This site on 4a-hydroxytetrahydrobiopterin dehydratase offers a binder an awkward chemical mix. Acidic and basic side chains crowd together on its strands, with scattered hydrophobic patches there and on a neighboring helix. A binder has to cover those patches while giving nearby polar groups partners to replace the water they lose.

Target sequence: MAASDRPAALTPEDAYRALKAHPAWIVERDRIHRDLRFGSFTAAMEFVNRVAAVAESVGHHPNVRLHEWCFVELEIYSHVSGGLTARDVELATAIDAIIDERPPT

Starting minibinder, 67 residues: QNIAIRVKDSKGREKYFFKEHLKVLSKDGNIYEYSSAAPLADGKYVKYIIRYDAKKDEGILLRKEYQ

Co-folded model of the target and the binder:
């Protein structure tokens, strides 16, 4: 499953098909966005650090905004593609797995 | 192709919500109020509350409701 390192943008149909299985993520132009809330600043920071580890592992990095001590916004996009790519979906899937396996409280 | 509705938030950013994820809260003529729920963590959800004009094919994000 190689092939997305030099990403071609998914067609709009393919992007929407891939993302409808990821209901936590909202499409925002050529980006996908996920909103999260935590019970503490520490829990939010711990989650952000786990996201960082995943991003390094997959070689693709989200924008991360921690604000109002307990809210985290994630934004994933691909710089050179002009649209969403399979790598964006891959990262979203990996981030969802963090939450599904070990929900922060 | 039109599997999503276009929704503008209070900052003018355009979001796209899949129609299959929308729940109708109310309908008055061409004006729908929808919710779209997205999981947060630990089984909780954020609901995006949307006012959608079906004749104009335009939506406005009214608010987010966190569980």
């Amino acid at each position: 499953m190689a092939a997305s390192d030099r990403p071609a943008a998914l067609t709009p149909e393919d992007a929407y098909r891939a993302l409808k299985a990821h209901p936590a993520w909202i499409v925002e132009r050529d980006r996908i966005h996920r909103d999260l809330r935590f019970g503490s600043f520490t829990a939010a920071m711990e989650f952000v650090n786990r996201v960082a580890a995943v991003a390094e592992s997959v070689g693709h990095h989200p924008n991360v905004r921690l604000h109002e001590w307990c809210f985290v916004e994630l934004e994933i996009y691909s710089h050179v593609s002009g649209g969403l790519t399979a790598r964006d979906v891959e990262l979203a899937t990996a981030i969802d797995a963090i939450i599904d396996e070990r929900p922060p409280t | 192709q039109n599997i999503a509705i276009r929704v503008k938030d209070s900052k003018g950013r355009e979001k796209y919500f899949f129609k299959e994820h929308l729940k109708v809260l109310s309908k008055d003529g061409n004006i729908y109020e929808y919710s779209s729920a997205a999981p947060l963590a630990d089984g909780k959800y954020v609901k995006y509350i949307i006012r959608y004009d079906a004749k104009k094919d335009e939506g406005i994000l009214l608010r987010k409701e966190y569980q």

All structures and outcomes here reflect a prediction model's view of the interface, and none comes from a lab measurement. Each mutant is built on and compared with the parent sequence, meaning the best design so far. Its changes carry forward only if it scores above that parent.

## Mutant 1: F18Q

Binder Phe18 sits in a loop and rests against target Tyr16, Leu19 and Lys20. With glutamine there, predicted affinity decreases. Gln18 hydrogen bonds to the backbone of target Leu19, but the ring's packing is gone, and an exposed polar contact probably cannot make up for it.

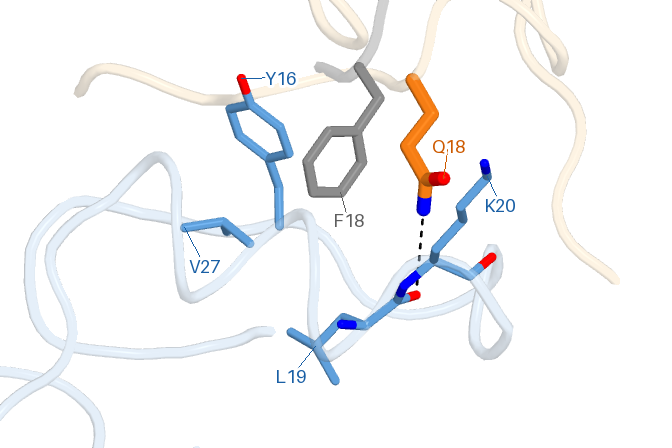
F18Q near target Tyr16, Leu19, Lys20 and Val27, with the old side chain gray, the new one orange and target residues blue. These views use one predicted model apiece and draw its polar contacts as dashes; a bond that most other predictions lack is treated as absent in the text.

## Mutant 2: E20A

This change trims binder Glu20, a loop residue that only grazes target Lys20. The mutant is a poorer predicted binder. Ala20 still grazes the lysine, and binder Tyr16 adds contact with target Glu28, so the contacts offer little explanation. Losing a longer-range attraction to the lysine is one possibility.

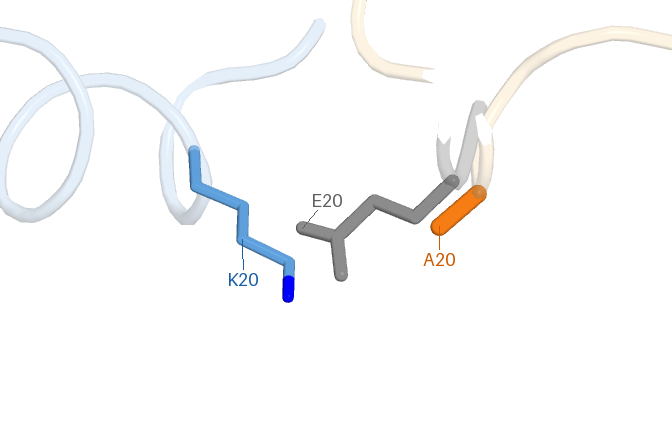
E20A beside target Lys20.

## Mutant 3: R13Y

Arg13, on the binder's second strand, lies against target Glu28. The tyrosine version scores below the parent sequence. Tyr13 finds no lasting partner, although binder Glu14 gains a backbone hydrogen bond with target Arg29. A flexible, positive side chain probably suits the acidic neighbor better than a stiff ring does.

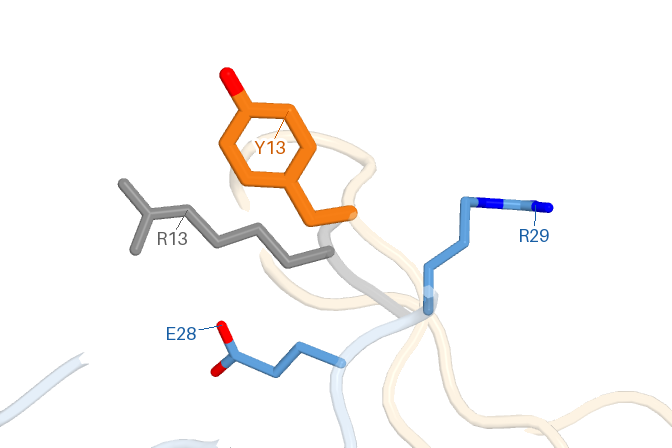
R13Y with target Glu28 and Arg29.

## Mutant 4: K44R

Binder Lys44, on the fifth strand, holds its positive charge close to target Arg37. The arginine mutant is expected to be a weaker binder. The like charges remain close, and binder Gln67 loses its backbone hydrogen bond to Arg37, perhaps because the bulkier cation disturbs that target side chain.

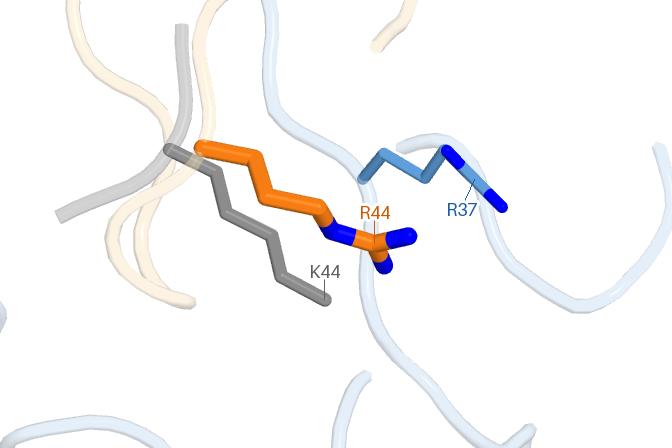
K44R next to target Arg37.

## Mutant 5: Y48R

Tyr48, also on the binder's fifth strand, touches target Ile26 and hydrogen bonds to target Asp35. With arginine, predicted affinity increases, and Y48R enters the parent sequence.

Arg48 gives up the Ile26 contact but forms a salt bridge with Asp35. Binder Asp42 gains packing and a backbone hydrogen bond with target Arg37, and binder Lys44 no longer crowds that arginine. Better charge pairing probably outweighs the packing lost here and at target Lys20 and Ala24.

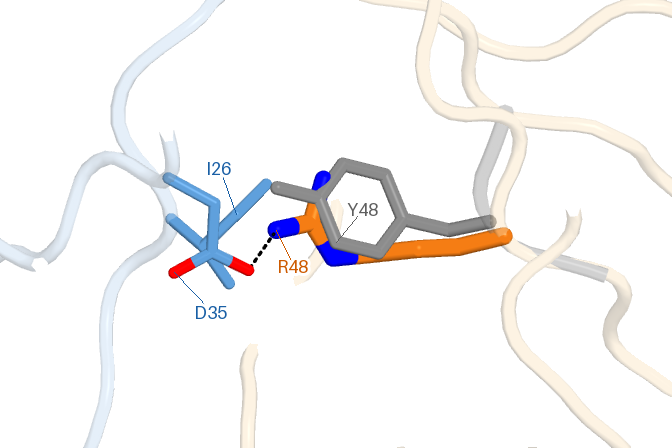
Y48R with target Ile26 and Asp35.

## Mutant 6: H21D

Binder loop residue His21 leans on target Lys20 and Pro23 and hydrogen bonds to the Lys20 backbone. Aspartate leaves predicted affinity about the same, so histidine stays. Asp21 hydrogen bonds to target Tyr16 instead. Binder Arg13 and Glu14 gain contacts while binder Ile3, Tyr16 and Phe18 lose some, which looks like an even trade.

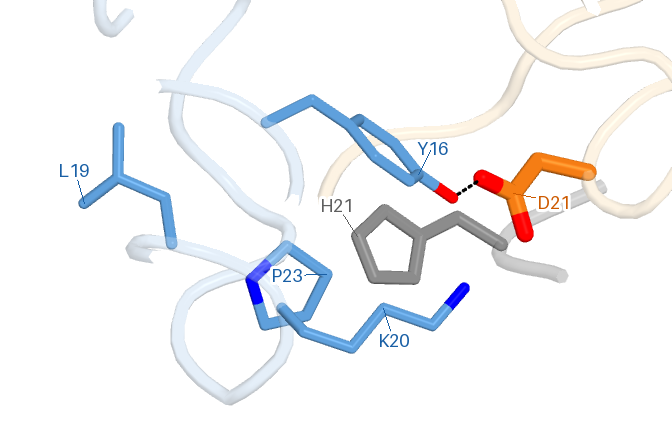
H21D among target Tyr16, Leu19, Lys20 and Pro23.

## Mutant 7: E20F+A41P+R48K

In the current parent, binder Glu20 hydrogen bonds to target Tyr16 and touches target Lys20. Ala41, on the binder's fourth strand, pairs its backbone with target Arg37 and contacts target Phe38, while binder Arg48 bridges to target Asp35.

The mutant scores far below the parent and cannot be placed reliably on the target. Proline lacks an amide hydrogen and could disrupt the strand pairing, but any of the three changes may contribute.

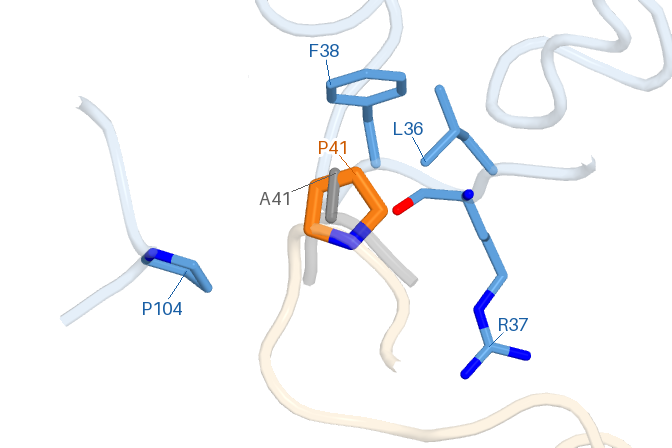
A41P laid onto the parent's pose, with target Leu36, Arg37, Phe38 and Pro104.

## Mutant 8: K19P

Binder Lys19 lies in a loop and has no consistent contact with the target. The proline mutant is a better predicted binder, and K19P is kept. Pro19 makes no lasting contact either, but binder Tyr16, Phe18 and Arg48 gain packing on target Glu28, Lys20 and Ile26, respectively, while binder Lys15 loses its packing on Glu28. Proline may stiffen the loop in a shape that presents its neighbors well.

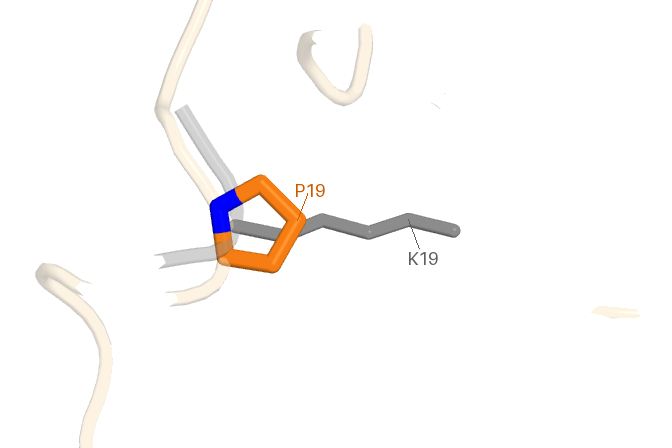
K19P, with no target residue near enough to draw.

## Mutant 9: A4P+H21D+K47V

Neither Ala4, in a binder loop, nor Lys47, on the fifth strand, steadily touches the target. Binder His21 still meets target Lys20 and Pro23. Predicted affinity decreases sharply.

Asp21 and binder Glu20 hydrogen bond to target Tyr16, binder Ile3 and Phe18 lose packing, and Pro4 and Val47 remain without partners. These shifts do not readily explain so large a drop or single out one change.

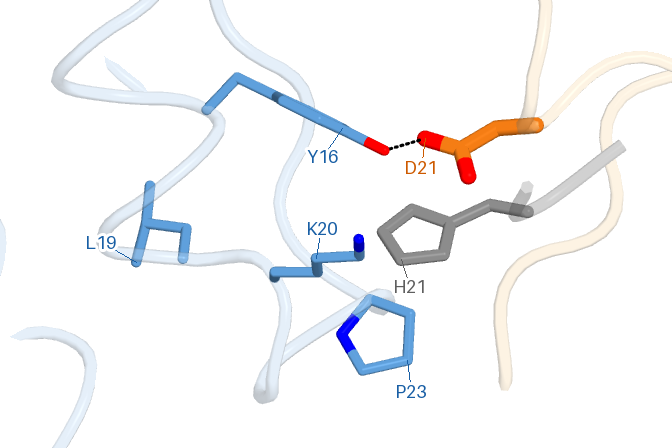
The H21D change with target Tyr16, Leu19, Lys20 and Pro23.

## Mutant 10: A4P

Here binder Ala4, which has no regular target partner, changes alone. The result is a poorer predicted binder. Pro4 gains nothing, and neighboring Ile3 leaves target Tyr16. Proline may redirect the binder's N-terminus without compensation in this setting, though mutant 6 loses the same contact at no net cost.

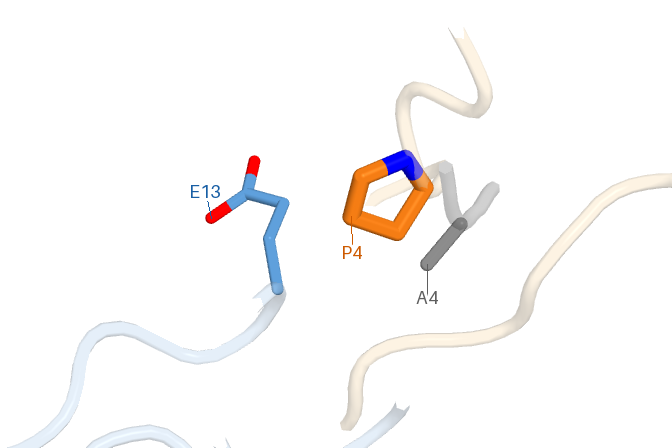
A4P near target Glu13.

## Mutant 11: L40M

Leu40, on the binder's fourth strand, nestles against target Leu36 and Arg37 and shares a backbone hydrogen bond with the latter. The methionine mutant is expected to be a much weaker binder. Met40 keeps the packing but loses the hydrogen bond, and binder Ile3, Phe18 and Asp42 also shed contacts. Leucine's branched shape may hold the strands at the spacing they need to pair.

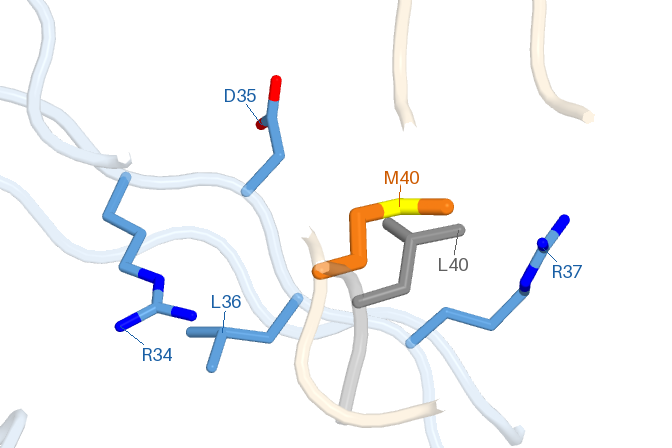
L40M along target Arg34, Asp35, Leu36 and Arg37.

## Mutant 12: A4P+H21D+S36H

Binder Ser36, on the fourth strand, lacks a stable target contact, as does Ala4. Binder His21 rests on target Lys20 and Pro23. This combination scores above the parent sequence, and all three changes carry forward.

His36 packs against target Ile26, Pro4 reaches target Glu13, and Asp21 both touches and hydrogen bonds to target Tyr16. Since A4P alone is unfavorable and H21D is neutral in an earlier parent, extra cover for hydrophobic Ile26 is an appealing explanation. However, S36H is not tested alone, and the changes may depend on each other.

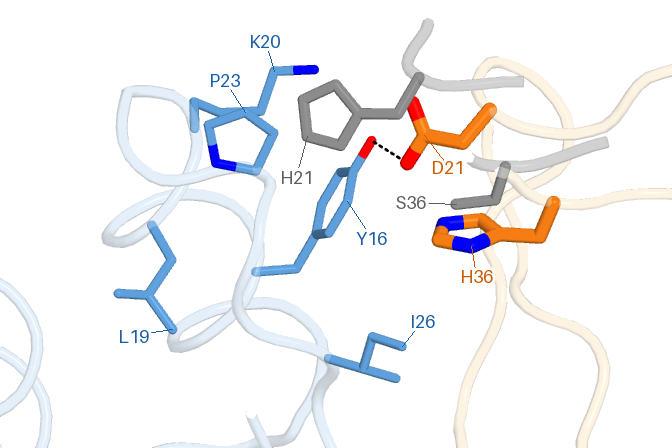
H21D and S36H with target Tyr16, Leu19, Lys20, Pro23 and Ile26.

## Mutant 13: Y16V+F18I+P39Y

The binder's own Tyr16, on its second strand, contacts target Pro12, Glu28 and Arg29 and pairs its backbone with target Val27. Binder Phe18 covers target Glu13 and Tyr16, and binder Pro39, on the fourth strand, meets target Pro23 and Ala24.

Predicted affinity decreases greatly, and no dependable bound arrangement emerges. Shrinking two aromatic residues while enlarging a compact one plausibly spoils the fit, though their effects cannot be separated.

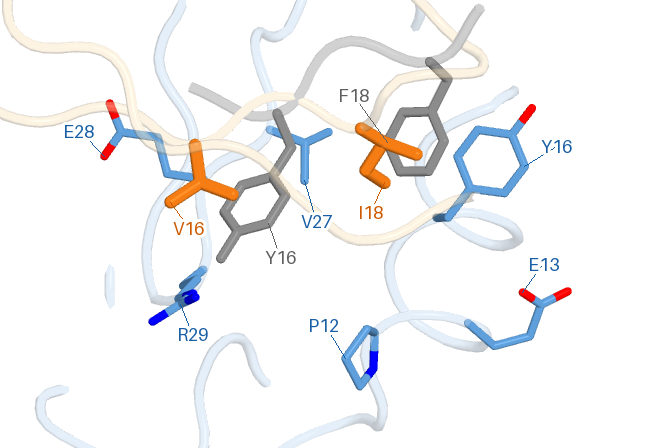
Y16V and F18I with target Pro12, Glu13, Tyr16, Val27, Glu28 and Arg29.

## Mutant 14: E20T+H36R+K44E

Binder Glu20 now hydrogen bonds to target Tyr16 and forms a salt bridge with target Lys20. Binder His36 covers target Ile26, and binder Lys44 just brushes target Arg37. The mutant is a far poorer predicted binder.

Glu44 gains a salt bridge with Arg37, but binder Gln67 loses its bond to that residue. Thr20 disengages, and Arg36 trades Ile26 for a hydrogen bond to the backbone of target Pro23. Together, the losses apparently outweigh the new polar contacts.

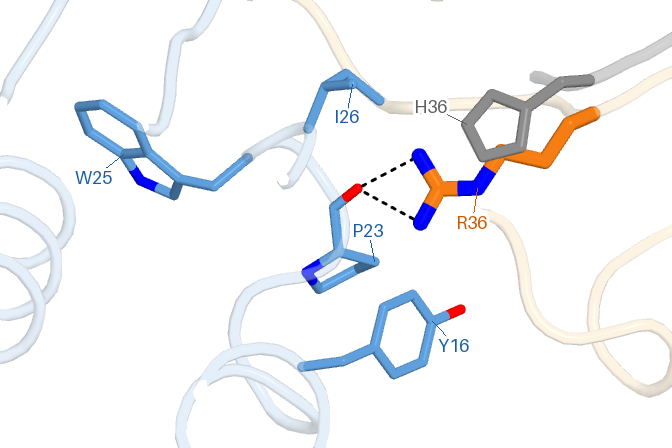
H36R with target Tyr16, Pro23, Trp25 and Ile26.

## Mutant 15: K11A+F17L+E20D

Binder loop residue Lys11 sits near the like charge of target Arg65. Phe17, on the binder's second strand, presses on target Ile26, and binder Glu20 engages target Tyr16 and Lys20. The mutant scores below the parent.

Ala11 removes the charge conflict, but Leu17 and Asp20 scarcely reach their partners, and binder Lys15 leaves target His33. Looser packing may be responsible, although this mutant cannot assign the cost to one change.

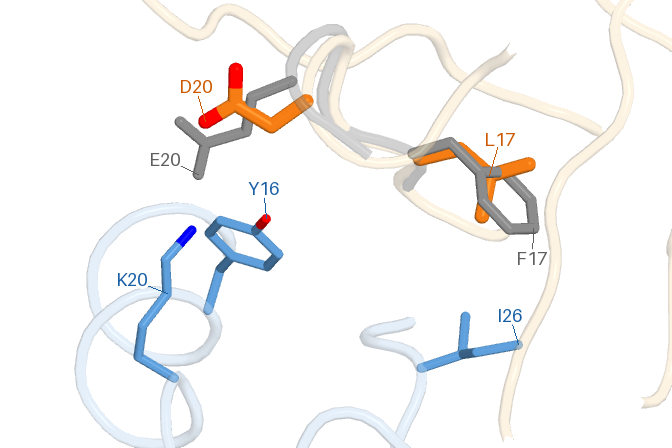
E20D and F17L with target Tyr16, Lys20 and Ile26.

## Mutant 16: E20D

This time the only change shortens binder Glu20, the partner of target Tyr16 and Lys20. Predicted affinity is essentially unchanged, and the parent keeps glutamate. Asp20 only skims target Tyr16, without the hydrogen bond or salt bridge, so negative charge may matter more here than exact pairing. This also points toward F17L or K11A as the liability in mutant 15.

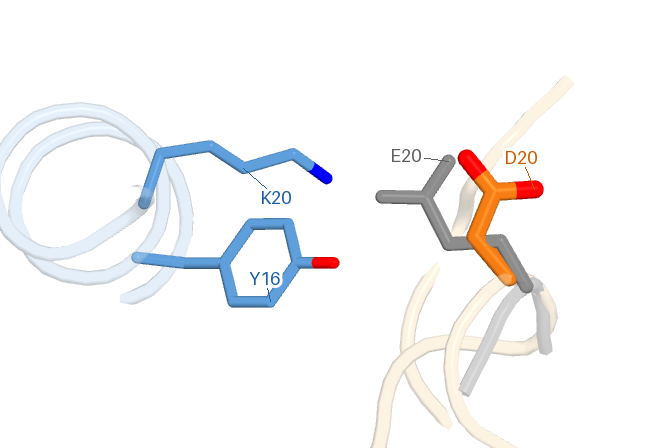
E20D beside target Tyr16 and Lys20.

## Mutant 17: E14Q+D21N+Y66E

Glu14, on the binder's second strand, lightly touches target Val27, Glu28 and Arg29. Binder Asp21 hydrogen bonds to target Tyr16, and Tyr66, on the binder's sixth strand, lies against target Phe71.

The mutant is expected to be a far weaker binder, and its position on the target is uncertain. Putting a carboxylate against a phenyl ring is a plausible cause, but two acids are neutralized at the same time.

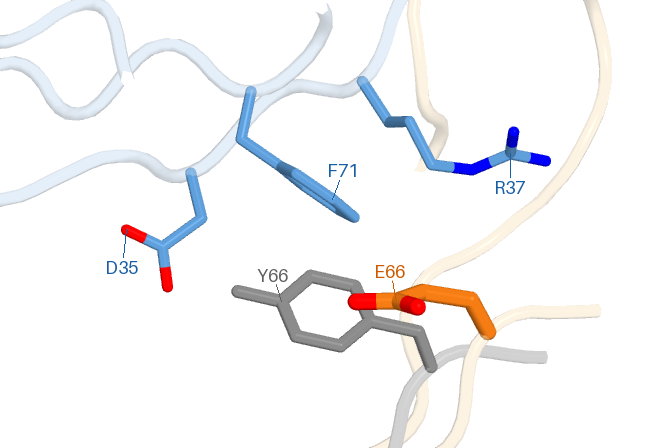
Y66E with target Asp35, Arg37 and Phe71.

## Mutant 18: K64R

Binder Lys64, on the sixth strand, forms a salt bridge with target Asp35. With arginine, predicted affinity decreases steeply. The bridge survives and binder Leu40 gains a backbone hydrogen bond with target Arg37, but binder His36 comes off target Ile26. The larger charged group may shift the sheet, although the contacts only partly account for a drop this size.

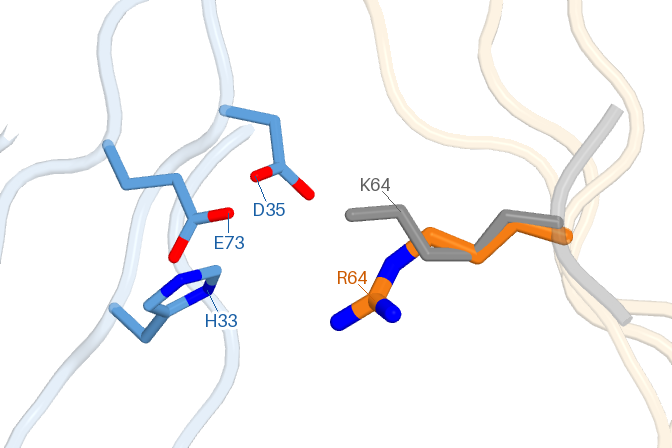
K64R with target His33, Asp35 and Glu73.

## What the predictions favor

The best design overall is mutant 12, which carries A4P+K19P+H21D+S36H+Y48R. It is expected to be a far stronger binder than the starting design, and its interface is modelled with confidence.

Final sequence: QNIPIRVKDSKGREKYFFPEDLKVLSKDGNIYEYSHAAPLADGKYVKRIIRYDAKKDEGILLRKEYQ

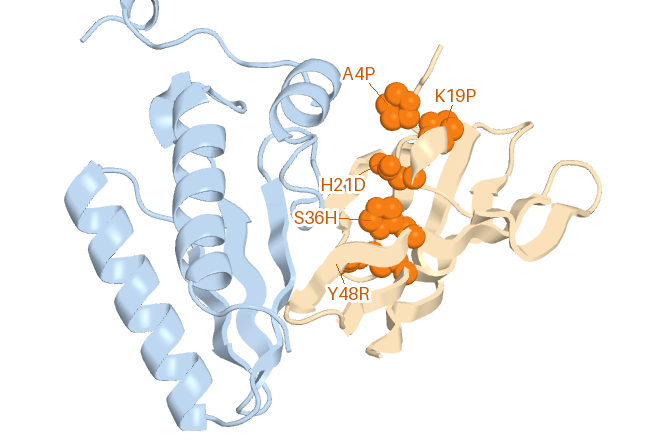
The final complex, with the target pale blue, the binder pale orange and side chains that differ from the start as orange spheres.

The predictions favor positive charge at target Asp35, supplied by binder Arg48 and Lys64, next to a covered target Ile26, which binder Lys15, Phe17, His36 and Arg48 surround. Along the target's strands, they favor leucine at binder position 40 against target Leu36 and Arg37, and arginine over tyrosine at position 13 near target Glu28. The best design also retains binder Tyr16 paired with target Val27, compact Pro39, and Tyr66 on target Phe71, though the evidence for these comes only from combined changes.

Around target Tyr16 and Lys20, the preferred binder loop has an aromatic ring at position 18, proline at 19 and either acid at 20. Position 21 appears to accept histidine or aspartate, while proline at position 4 is favored only in combination.

The predictions argue against replacing packed aromatic rings with polar side chains, removing the charge at binder position 20, and possibly putting proline into a pairing strand. Conservative swaps also deserve caution: L40M and K64R each keep their side-chain partners, yet both greatly reduce predicted affinity.